Substitutions at the interface of a nanobody and a tail protein

The site on this tail protein posed a mixed chemical problem: a binder had to cover a tyrosine on a helix and an adjoining loop of mostly small, nonpolar residues, while accommodating the acidic and basic side chains around them. All structures and changes in binding described here were computed, and none was measured.

Target sequence: MPITSTAEARNIMNNMAYEGIVAGAIQFVGDEKLTVPEGNIDWCRVQITHVVGNQETLANFNGVRRYNRTGTIIVQCFAPLSDRGFSRAEALAEQAVKVYEGKAGAGGIWFRNVRSVEVGAADGWHQFNAIAEFDYSIKR

Starting nanobody sequence: QVQLQESGGGLVQAGGSLRLSCAASGSSISKYLATWYRQAPGKQREWVATMNLKGMTAYASSVEGRFTLSRDNAKNTVYLQMNSLKPEDTAVYYCNLSGIKGSYWGQGTQVTVSS

Structure prediction before any mutation:
Amino acid sequence: MPITSTAEARNIMNNMAYEGIVAGAIQFVGDEKLTVPEGNIDWCRVQITHVVGNQETLANFNGVRRYNRTGTIIVQCFAPLSDRGFSRAEALAEQAVKVYEGKAGAGGIWFRNVRSVEVGAADGWHQFNAIAEFDYSIKR
Amino acid sequence: QVQLQESGGGLVQAGGSLRLSCAASGSSISKYLATWYRQAPGKQREWVATMNLKGMTAYASSVEGRFTLSRDNAKNTVYLQMNSLKPEDTAVYYCNLSGIKGSYWGQGTQVTVSS
């Protein structure tokens, strides 16, 4: 099924993370208030930011047009500072990389430059990020 | 609505084993992250283990290597096999099924490990 809205694309990409990552908690940036978990837990936060939209084609039969959308998905991956937390945060980010690297989402979402980035340690957590750039088309 | 029914807790000597069950009704467990938490008196609730929709598992460092999380989709049940139990594993264990929005909790089952 073709993608018809940015909200639909966001749901597809969130669902890919939800299905492909295992952690004590996975949070999705949006309407819900985000909280920092407490205690000995490995967790992720998924943030999707659309950056650019443009029209790829002129109208074809019956006025249908294609609009390109691009953006970035970041999966922030956290583990406590103790008991191999560095390695666990790193491993969690690698799970997230595997979710998107070489994959297409439903409706033709493409991911590029999928990578893991060490962020460091702060506020009780080791952190790594998985980062991907995405694009897809909307028809309307 | 999803309803969860936990069982399998009890009293066991250190070094022993228990198998906890979390039976769900009202929806398939394969739609949710399945998580066990535990809470000892006077302590914060502690994450124990999670299984995602595809059956991948993650464990808290305090239980890794001793506890095994599994599921039986036909019985719509999640299991926590607890081996090599220690007195510090004594707690009420809670099952949670979590979606993108909202979650469901079991009633808890007591596990007591005597020295």
């Amino acid at each position: 099924m073709p993608i018809t809205s940015t909200a639909e694309a966001r749901n597809i990409m969130n669902n890919m993370a939800y299905e492909g990552i295992v952690a004590g908690a996975i949070q999705f940036v949006g309407d819900e208030k985000l909280t920092v978990p407490e205690g000995n837990i490995d967790w992720c936060r998924v943030q999707i930011t659309h950056v650019v939209g443009n029209q790829e084609t002129l109208a074809n039969f019956n006025g249908v047009r294609r609009y390109n959308r691009t953006g970035t998905i970041i999966v922030q991956c956290f583990a406590p500072l103790s008991d191999r937390g560095f390695s666990r945060a790193e491993a969690l980010a690698e799970q997230a990389v595997k979710v998107y690297e070489g994959k297409a989402g439903a409706g033709g979402i493409w991911f590029r430059n999928v990578r893991s980035v060490e962020v460091g340690a702060a506020d009780g957590w080791h952190q790594f990020n998985a980062i991907a750039e995405f694009d897809y088309s909307i028809k309307r | 609505q999803v309803q969860l029914q936990e069982s399998g807790g009890g009293l066991v000597q250190a070094g022993g084993s228990l198998r906890l069950s979390c039976a769900a009704s009202g929806s398939s467990i394969s739609k949710y992250l399945a998580t066990w938490y535990r809470q000892a008196p006077g302590k914060q609730r502690e994450w124990v283990a999670t299984m995602n929709l595809k059956g991948m598992t993650a464990y808290a460092s305090s239980v890794e290597g001793r506890f095994t999380l599994s599921r039986d989709n036909a019985k719509n049940t999640v299991y926590l096999q607890m081996n090599s139990l220690k007195p510090e594993d004594t707690a009420v264990y809670y099952c949670n099924l979590s979606g993108i929005k909202g979650s469901y909790w079991g009633q808890g089952t007591q596990v007591t490990v005597s020295s």

Residues were numbered sequentially along each chain, without an antibody numbering scheme. Every substitution was in the nanobody. Each mutant was made from and compared with the working design, the best design up to that point, which was initially the starting sequence.

K31L in CDR1 and G99R in CDR3 replaced two residues that only grazed target Y18. Neither the mutant nor the working design was predicted to be the better binder, so the substitutions were not kept. L31 made no steady contact and R99 remained marginal to target Y18, suggesting that neither side chain had found a useful partner.

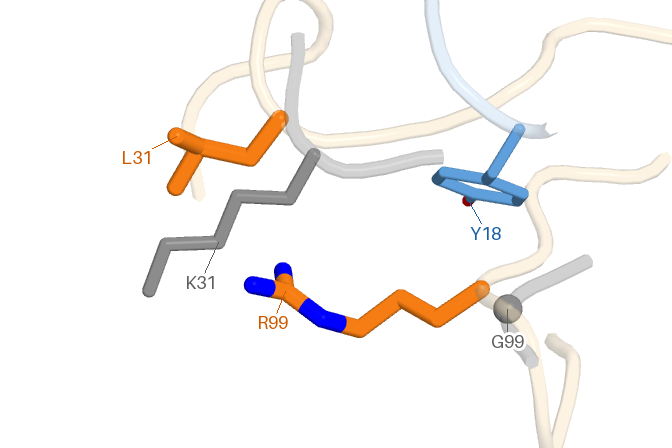
G99R and K31L are shown near target Y18, with old side chains in gray, new ones in orange and target residues in blue. The close-ups each come from a single predicted structure, whose polar contacts are dashed; the text follows the consensus of the predictions, so the two can differ.

Y32N and T35I changed CDR1 residues that lightly touched target Y18 and G24, respectively. The pair was predicted to reduce affinity relative to the working design and was dropped. Both new residues kept the same faint contacts, which left the loss unexplained.

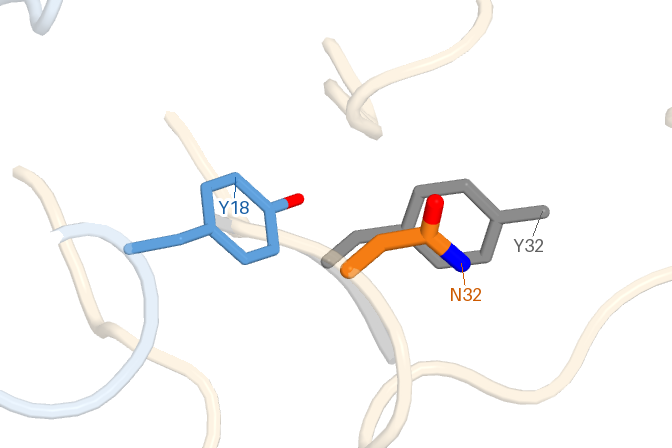
Y32N is shown beside target Y18.

T50V and N52R altered CDR2, where T50 lay against target V22 and A23 and hydrogen-bonded to the A23 backbone. N52 rested on target I21 and V22 and bonded to the backbone of E19 and I21. Predicted binding was much lower, and the mutant could not be placed reliably on the target. Valine lacks a hydroxyl and arginine is much longer than asparagine, so either could have disrupted these close backbone bonds.

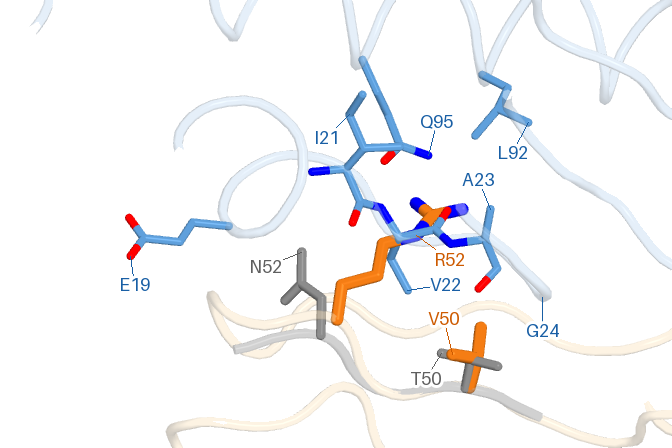
N52R and T50V are overlaid on the working design's pose, near target E19, I21, V22 and A23.

T50F replaced the threonine at target V22 and A23, while G99T added a side chain at the edge of target Y18. With both included, the nanobody was expected to fall far short of the working design. No dependable binding mode emerged. A phenyl ring cannot supply threonine's hydrogen bond and may have crowded the loop, although G99T could also have contributed.

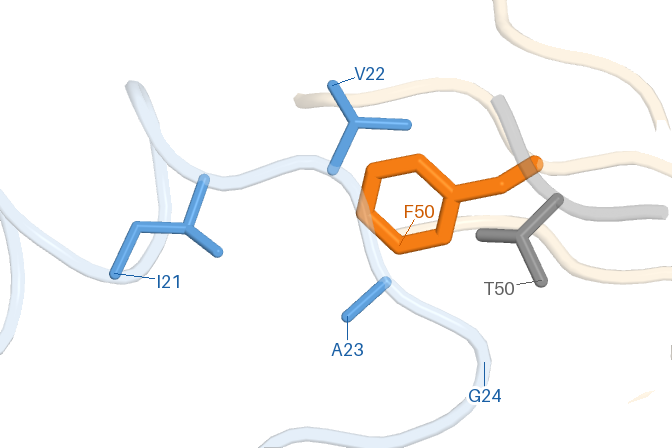
T50F is shown against target I21, V22, A23 and G24.

A58L enlarged a CDR2 residue that sat on target V22, and K101R changed a CDR3 residue that skimmed target E32. Of the two designs, the working design was the better predicted binder. L58 reached target V22 and A23, but R101 had no stable contact, and nanobody K54 lost its packing against target E19. The larger leucine may have gained contact locally while displacing another part of CDR2.

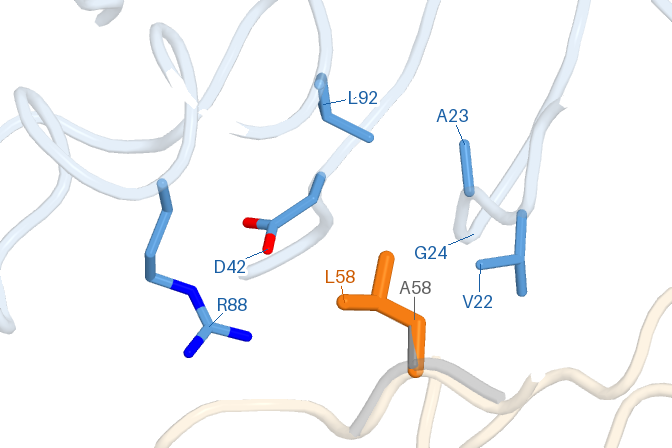
A58L is shown with target V22, A23, G24, D42, R88 and L92.

L53N replaced a CDR2 leucine lying against target Y18 and E19, and was paired with A58L over target V22. The combination was predicted to reduce affinity sharply, and the bound orientation was uncertain. Loss of nonpolar surface at position 53 may have added to any crowding at position 58.

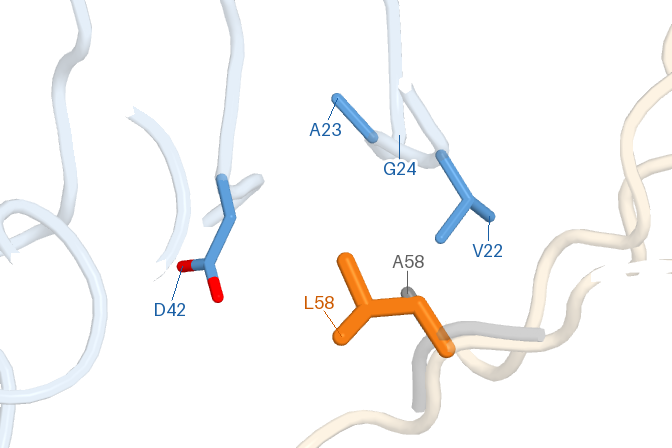
A58L is shown near target V22, A23, G24 and D42.

Y32F removed a hydroxyl at the fringe of target Y18, and K54R replaced the CDR2 lysine resting on target E19. Predicted binding held steady, and the working design was retained. F32 still grazed target Y18, while R54 formed a salt bridge with target E19. The new ion pair brought no evident net gain, perhaps because charged groups must give up favorable contacts with water to pair.

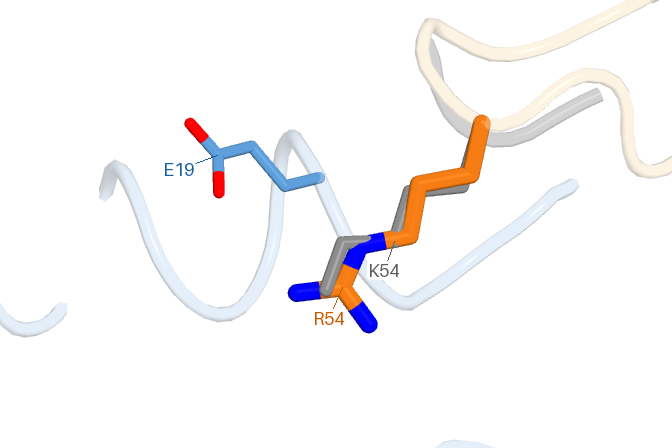
K54R is shown with target E19.

T50L replaced the threonine bonded to the backbone of target A23, and L53D replaced the leucine on target Y18 and E19. A nanobody carrying both was expected to underperform the working design by a wide margin. Its position on the target was unresolved. Plausible causes were the missing hydroxyl at position 50 and a new negative charge beside target E19.

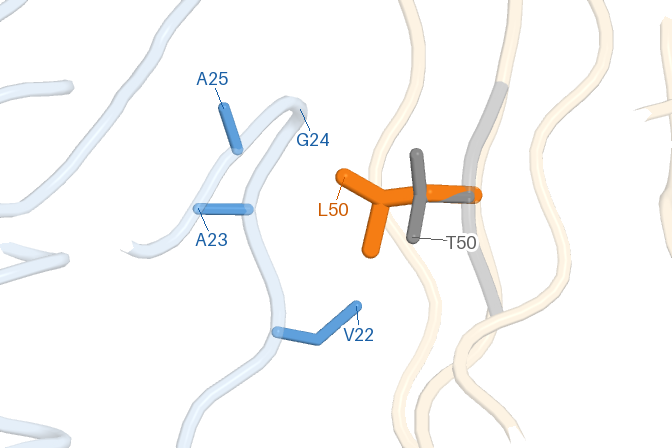
T50L is superimposed on the working design's pose, beside target V22, A23, G24 and A25.

M51R changed a CDR2 residue that only brushed target V22, and N52L removed the amide bonded to the backbone of target E19 and I21. Computed binding was far lower, with no well-defined complex. Leucine resembles asparagine in size, but its side chain cannot hydrogen-bond. A charge at position 51 might also have disturbed the nanobody's own packing.

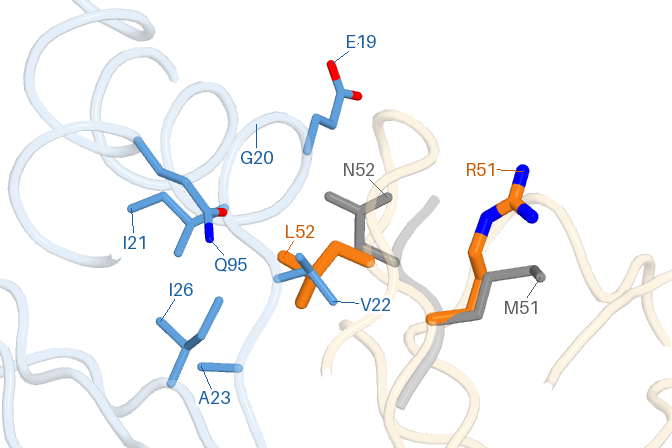
N52L and M51R are laid onto the working design's pose, near target residues including E19, I21 and V22.

K31G and Y32F altered adjacent CDR1 residues, each in slight contact with target Y18. The working design was by far the better predicted binder, and the mutant had no reliable pose. Such faint contacts did not explain the loss. Because Y32F had been tolerated alongside K54R, added loop flexibility from glycine was a possible cause.

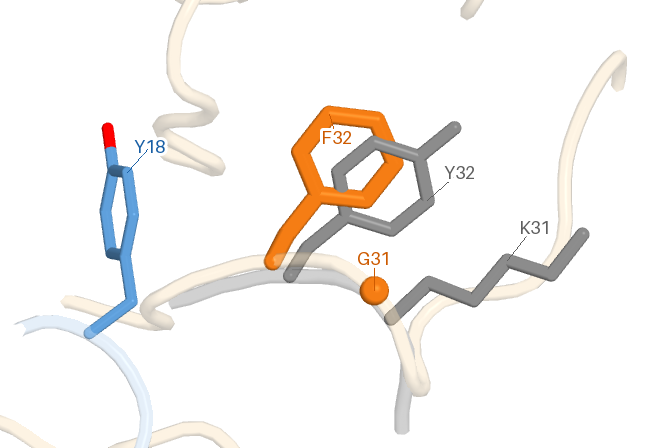
K31G and Y32F are shown near target Y18.

A58S added a hydroxyl to the residue over target V22, and S98N changed the CDR3 residue whose backbone hydrogen-bonded to target Y18. Together they were predicted to weaken affinity greatly, and new contacts could not be assigned. Serine may have suited the nonpolar valine poorly, or the larger asparagine may have shifted the CDR3 backbone.

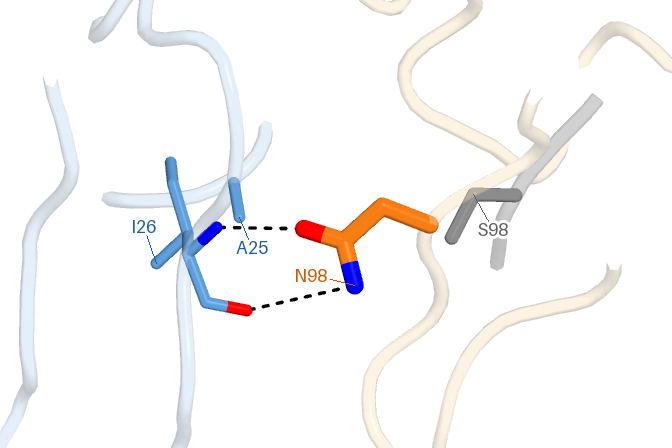
S98N is shown with target A25 and I26.

T50R replaced the threonine against target V22 and A23, while K54G removed the side chain lying on target E19. Modelled binding was much lower, and no convincing arrangement was found. Valine, phenylalanine, leucine and arginine at position 50 had all accompanied large losses, consistent with a need for a small hydrogen-bonding residue, although none was tested alone.

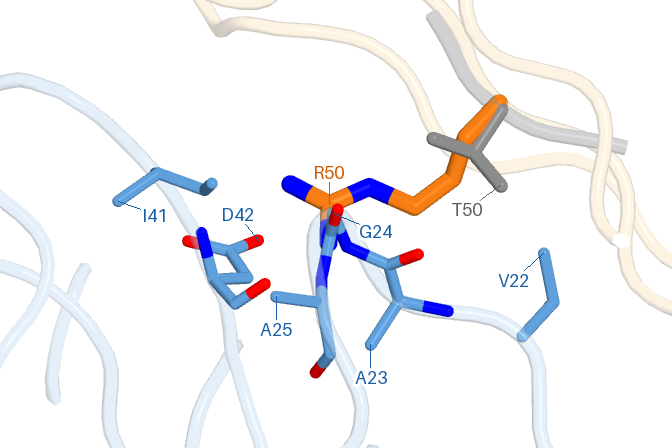
T50R is overlaid on the working design's pose, among target V22, A23, G24, A25, I41 and D42.

Y32F, at the margin of target Y18, was combined with A58L, over target V22. With this pair present, the nanobody was expected to bind far less well than the working design, and its placement was uncertain. Every mutant containing A58L had lost ground, suggesting limited room there, but the contacts did not explain why the size of the loss varied.

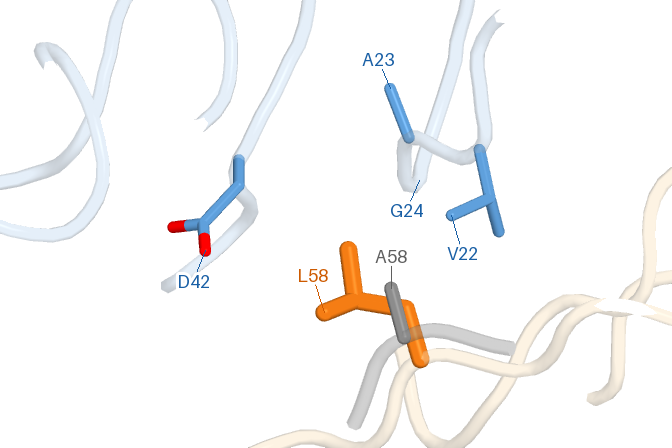
A58L is shown facing target V22, A23, G24 and D42.

L53I moved the branch point of the side chain on target Y18 and E19, and G99N replaced the glycine that grazed Y18. Of the two designs, the mutant was the better predicted binder, and it became the working design. I53 packed against target E19 but no longer Y18, while N99 stayed peripheral to Y18. These contacts did not account for the gain, although either substitution might have restrained its loop in a useful shape.

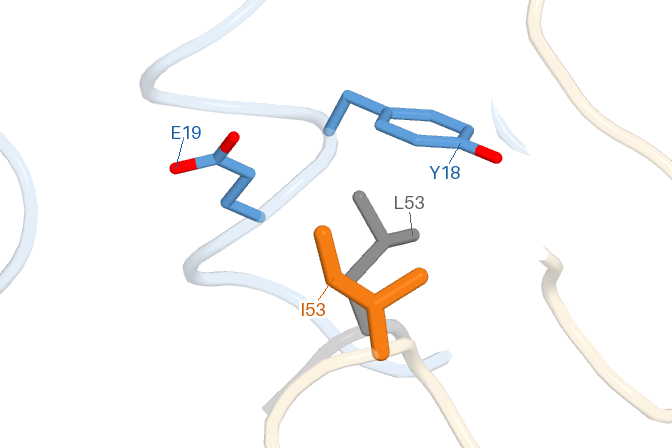
L53I is shown beside target Y18 and E19.

I53H changed the new isoleucine on target E19, and M56T shortened a CDR2 methionine that covered target G20 and V22. The pair was predicted to reduce affinity severely and gave no trustworthy pose. Both substitutions made packing residues more polar, which probably weakened the nonpolar face of CDR2.

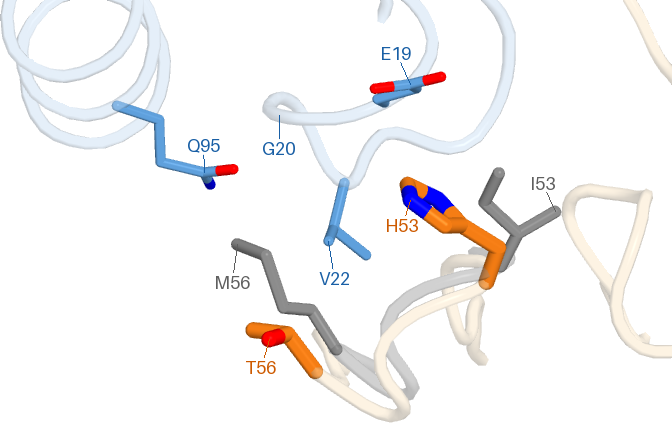
M56T and I53H are shown with target E19, G20, V22 and Q95.

I53F put an aromatic ring in place of the isoleucine on target E19, and T57I changed a CDR2 residue that scarcely met target V22. Predicted binding was higher, and both were carried forward. F53 lay against target Y18 as well as E19, whereas I57 remained marginal. Elsewhere, nanobody S62 gained a hydrogen bond to target N40, and N52 lost its bond to the backbone of target I21. Broader packing by the ring was a plausible reason, though its effect was not separated from that of T57I.

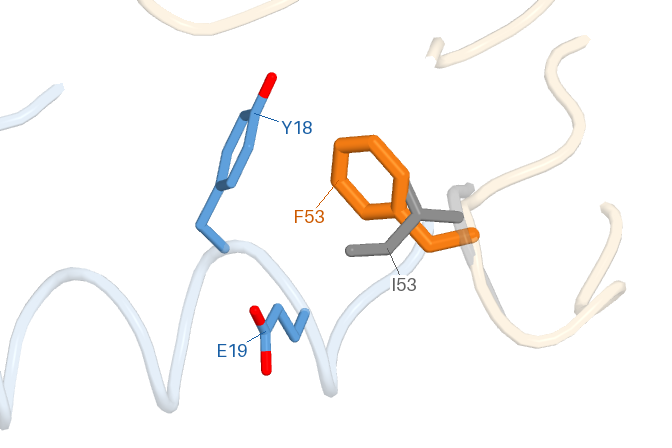
I53F is shown with target Y18 and E19.

L33Q in CDR1 and I100R in CDR3 replaced two aliphatic residues that both rested on target Y18. With these included, the nanobody was expected to outbind the working design, and both were adopted. Q33 only brushed target Y18, but R100 kept that packing and added a hydrogen bond to target N11 and a salt bridge with target D31. Arginine may have suited the site because its hydrocarbon stem can lie on a ring while its charged tip reaches polar partners. The contribution of L33Q was not isolated.

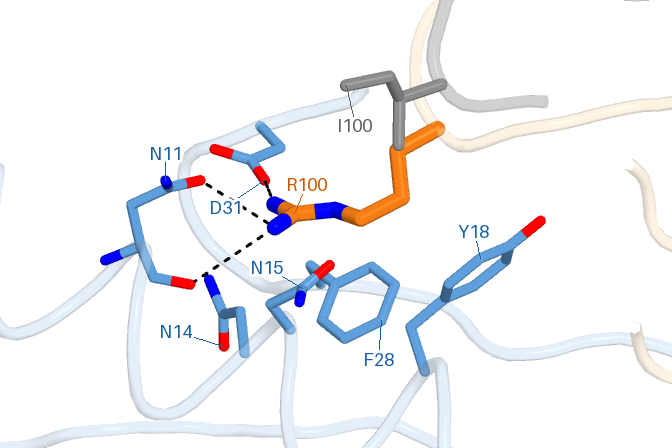
I100R is shown among target N11, N14, N15, Y18, F28 and D31.

N52I replaced the asparagine that bonded to the backbone of target E19 and touched V22, while K54R replaced the lysine on target E19. The better predicted binder was the working design, which was retained. I52 still packed against target V22 but lacked the hydrogen bond, and R54 only grazed target E19, without its earlier salt bridge. Loss of the amide was the likelier cause, in keeping with the mutants bearing arginine or leucine at position 52.

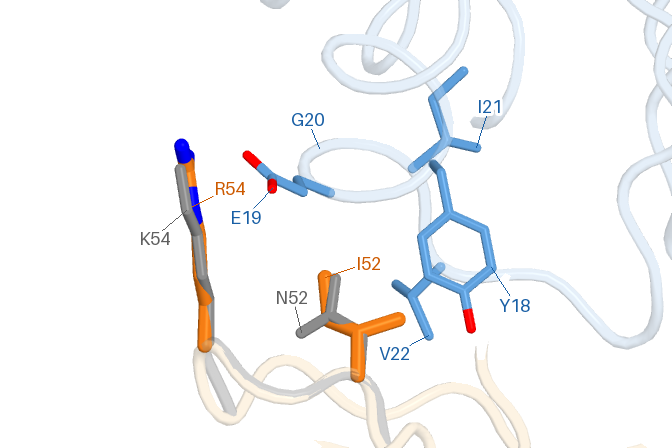
N52I and K54R are shown near target Y18, E19, G20, I21 and V22.

The best design overall differed from the start by L33Q, L53F, T57I, G99N and I100R. It was predicted to bind far better than the starting nanobody, and its interface was modelled with confidence.

Final nanobody sequence: QVQLQESGGGLVQAGGSLRLSCAASGSSISKYQATWYRQAPGKQREWVATMNFKGMIAYASSVEGRFTLSRDNAKNTVYLQMNSLKPEDTAVYYCNLSNRKGSYWGQGTQVTVSS

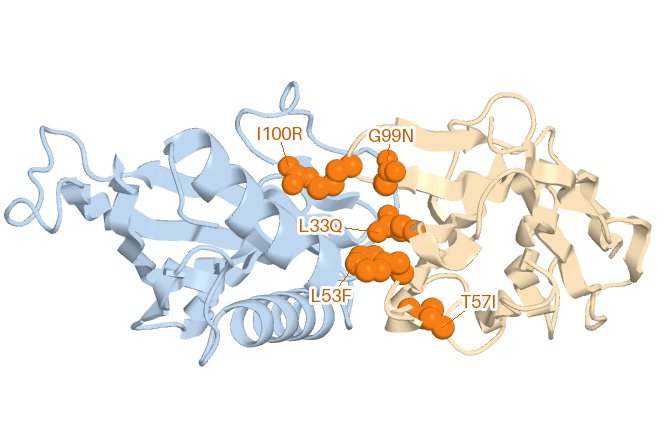
The whole final complex is shown with the target in pale blue, the nanobody in pale orange and side chains that differ from the start as orange spheres.

Because substitutions came in pairs, preferences at single positions remained inferences. Around target Y18, the predictions favored a nonpolar residue at nanobody position 53, with phenylalanine spanning target Y18 and E19, and arginine at position 100, reaching target N11 and D31. Nanobody S98 kept its backbone bond to target Y18, and K54 its packing on target E19. The framework contacts were not varied: W47 covered target A23, G24, I41 and D42, Q44 and S61 hydrogen-bonded to target E38 and N40, and E64 paired with target R84 and R88.

Around target V22, the predictions favored preserving the close fit of CDR2: compact threonine at position 50, asparagine at 52 to bond to the target backbone, methionine at 56 and small alanine at 58. T50 showed only packing in the final model, so its size may have mattered as much as its hydroxyl. The changes to avoid, by these predictions, were added bulk at 50 or 58, loss of the amide at 52, polar or acidic residues at 53 and, more tentatively, polar residues at 56 or 58 and glycine at 31.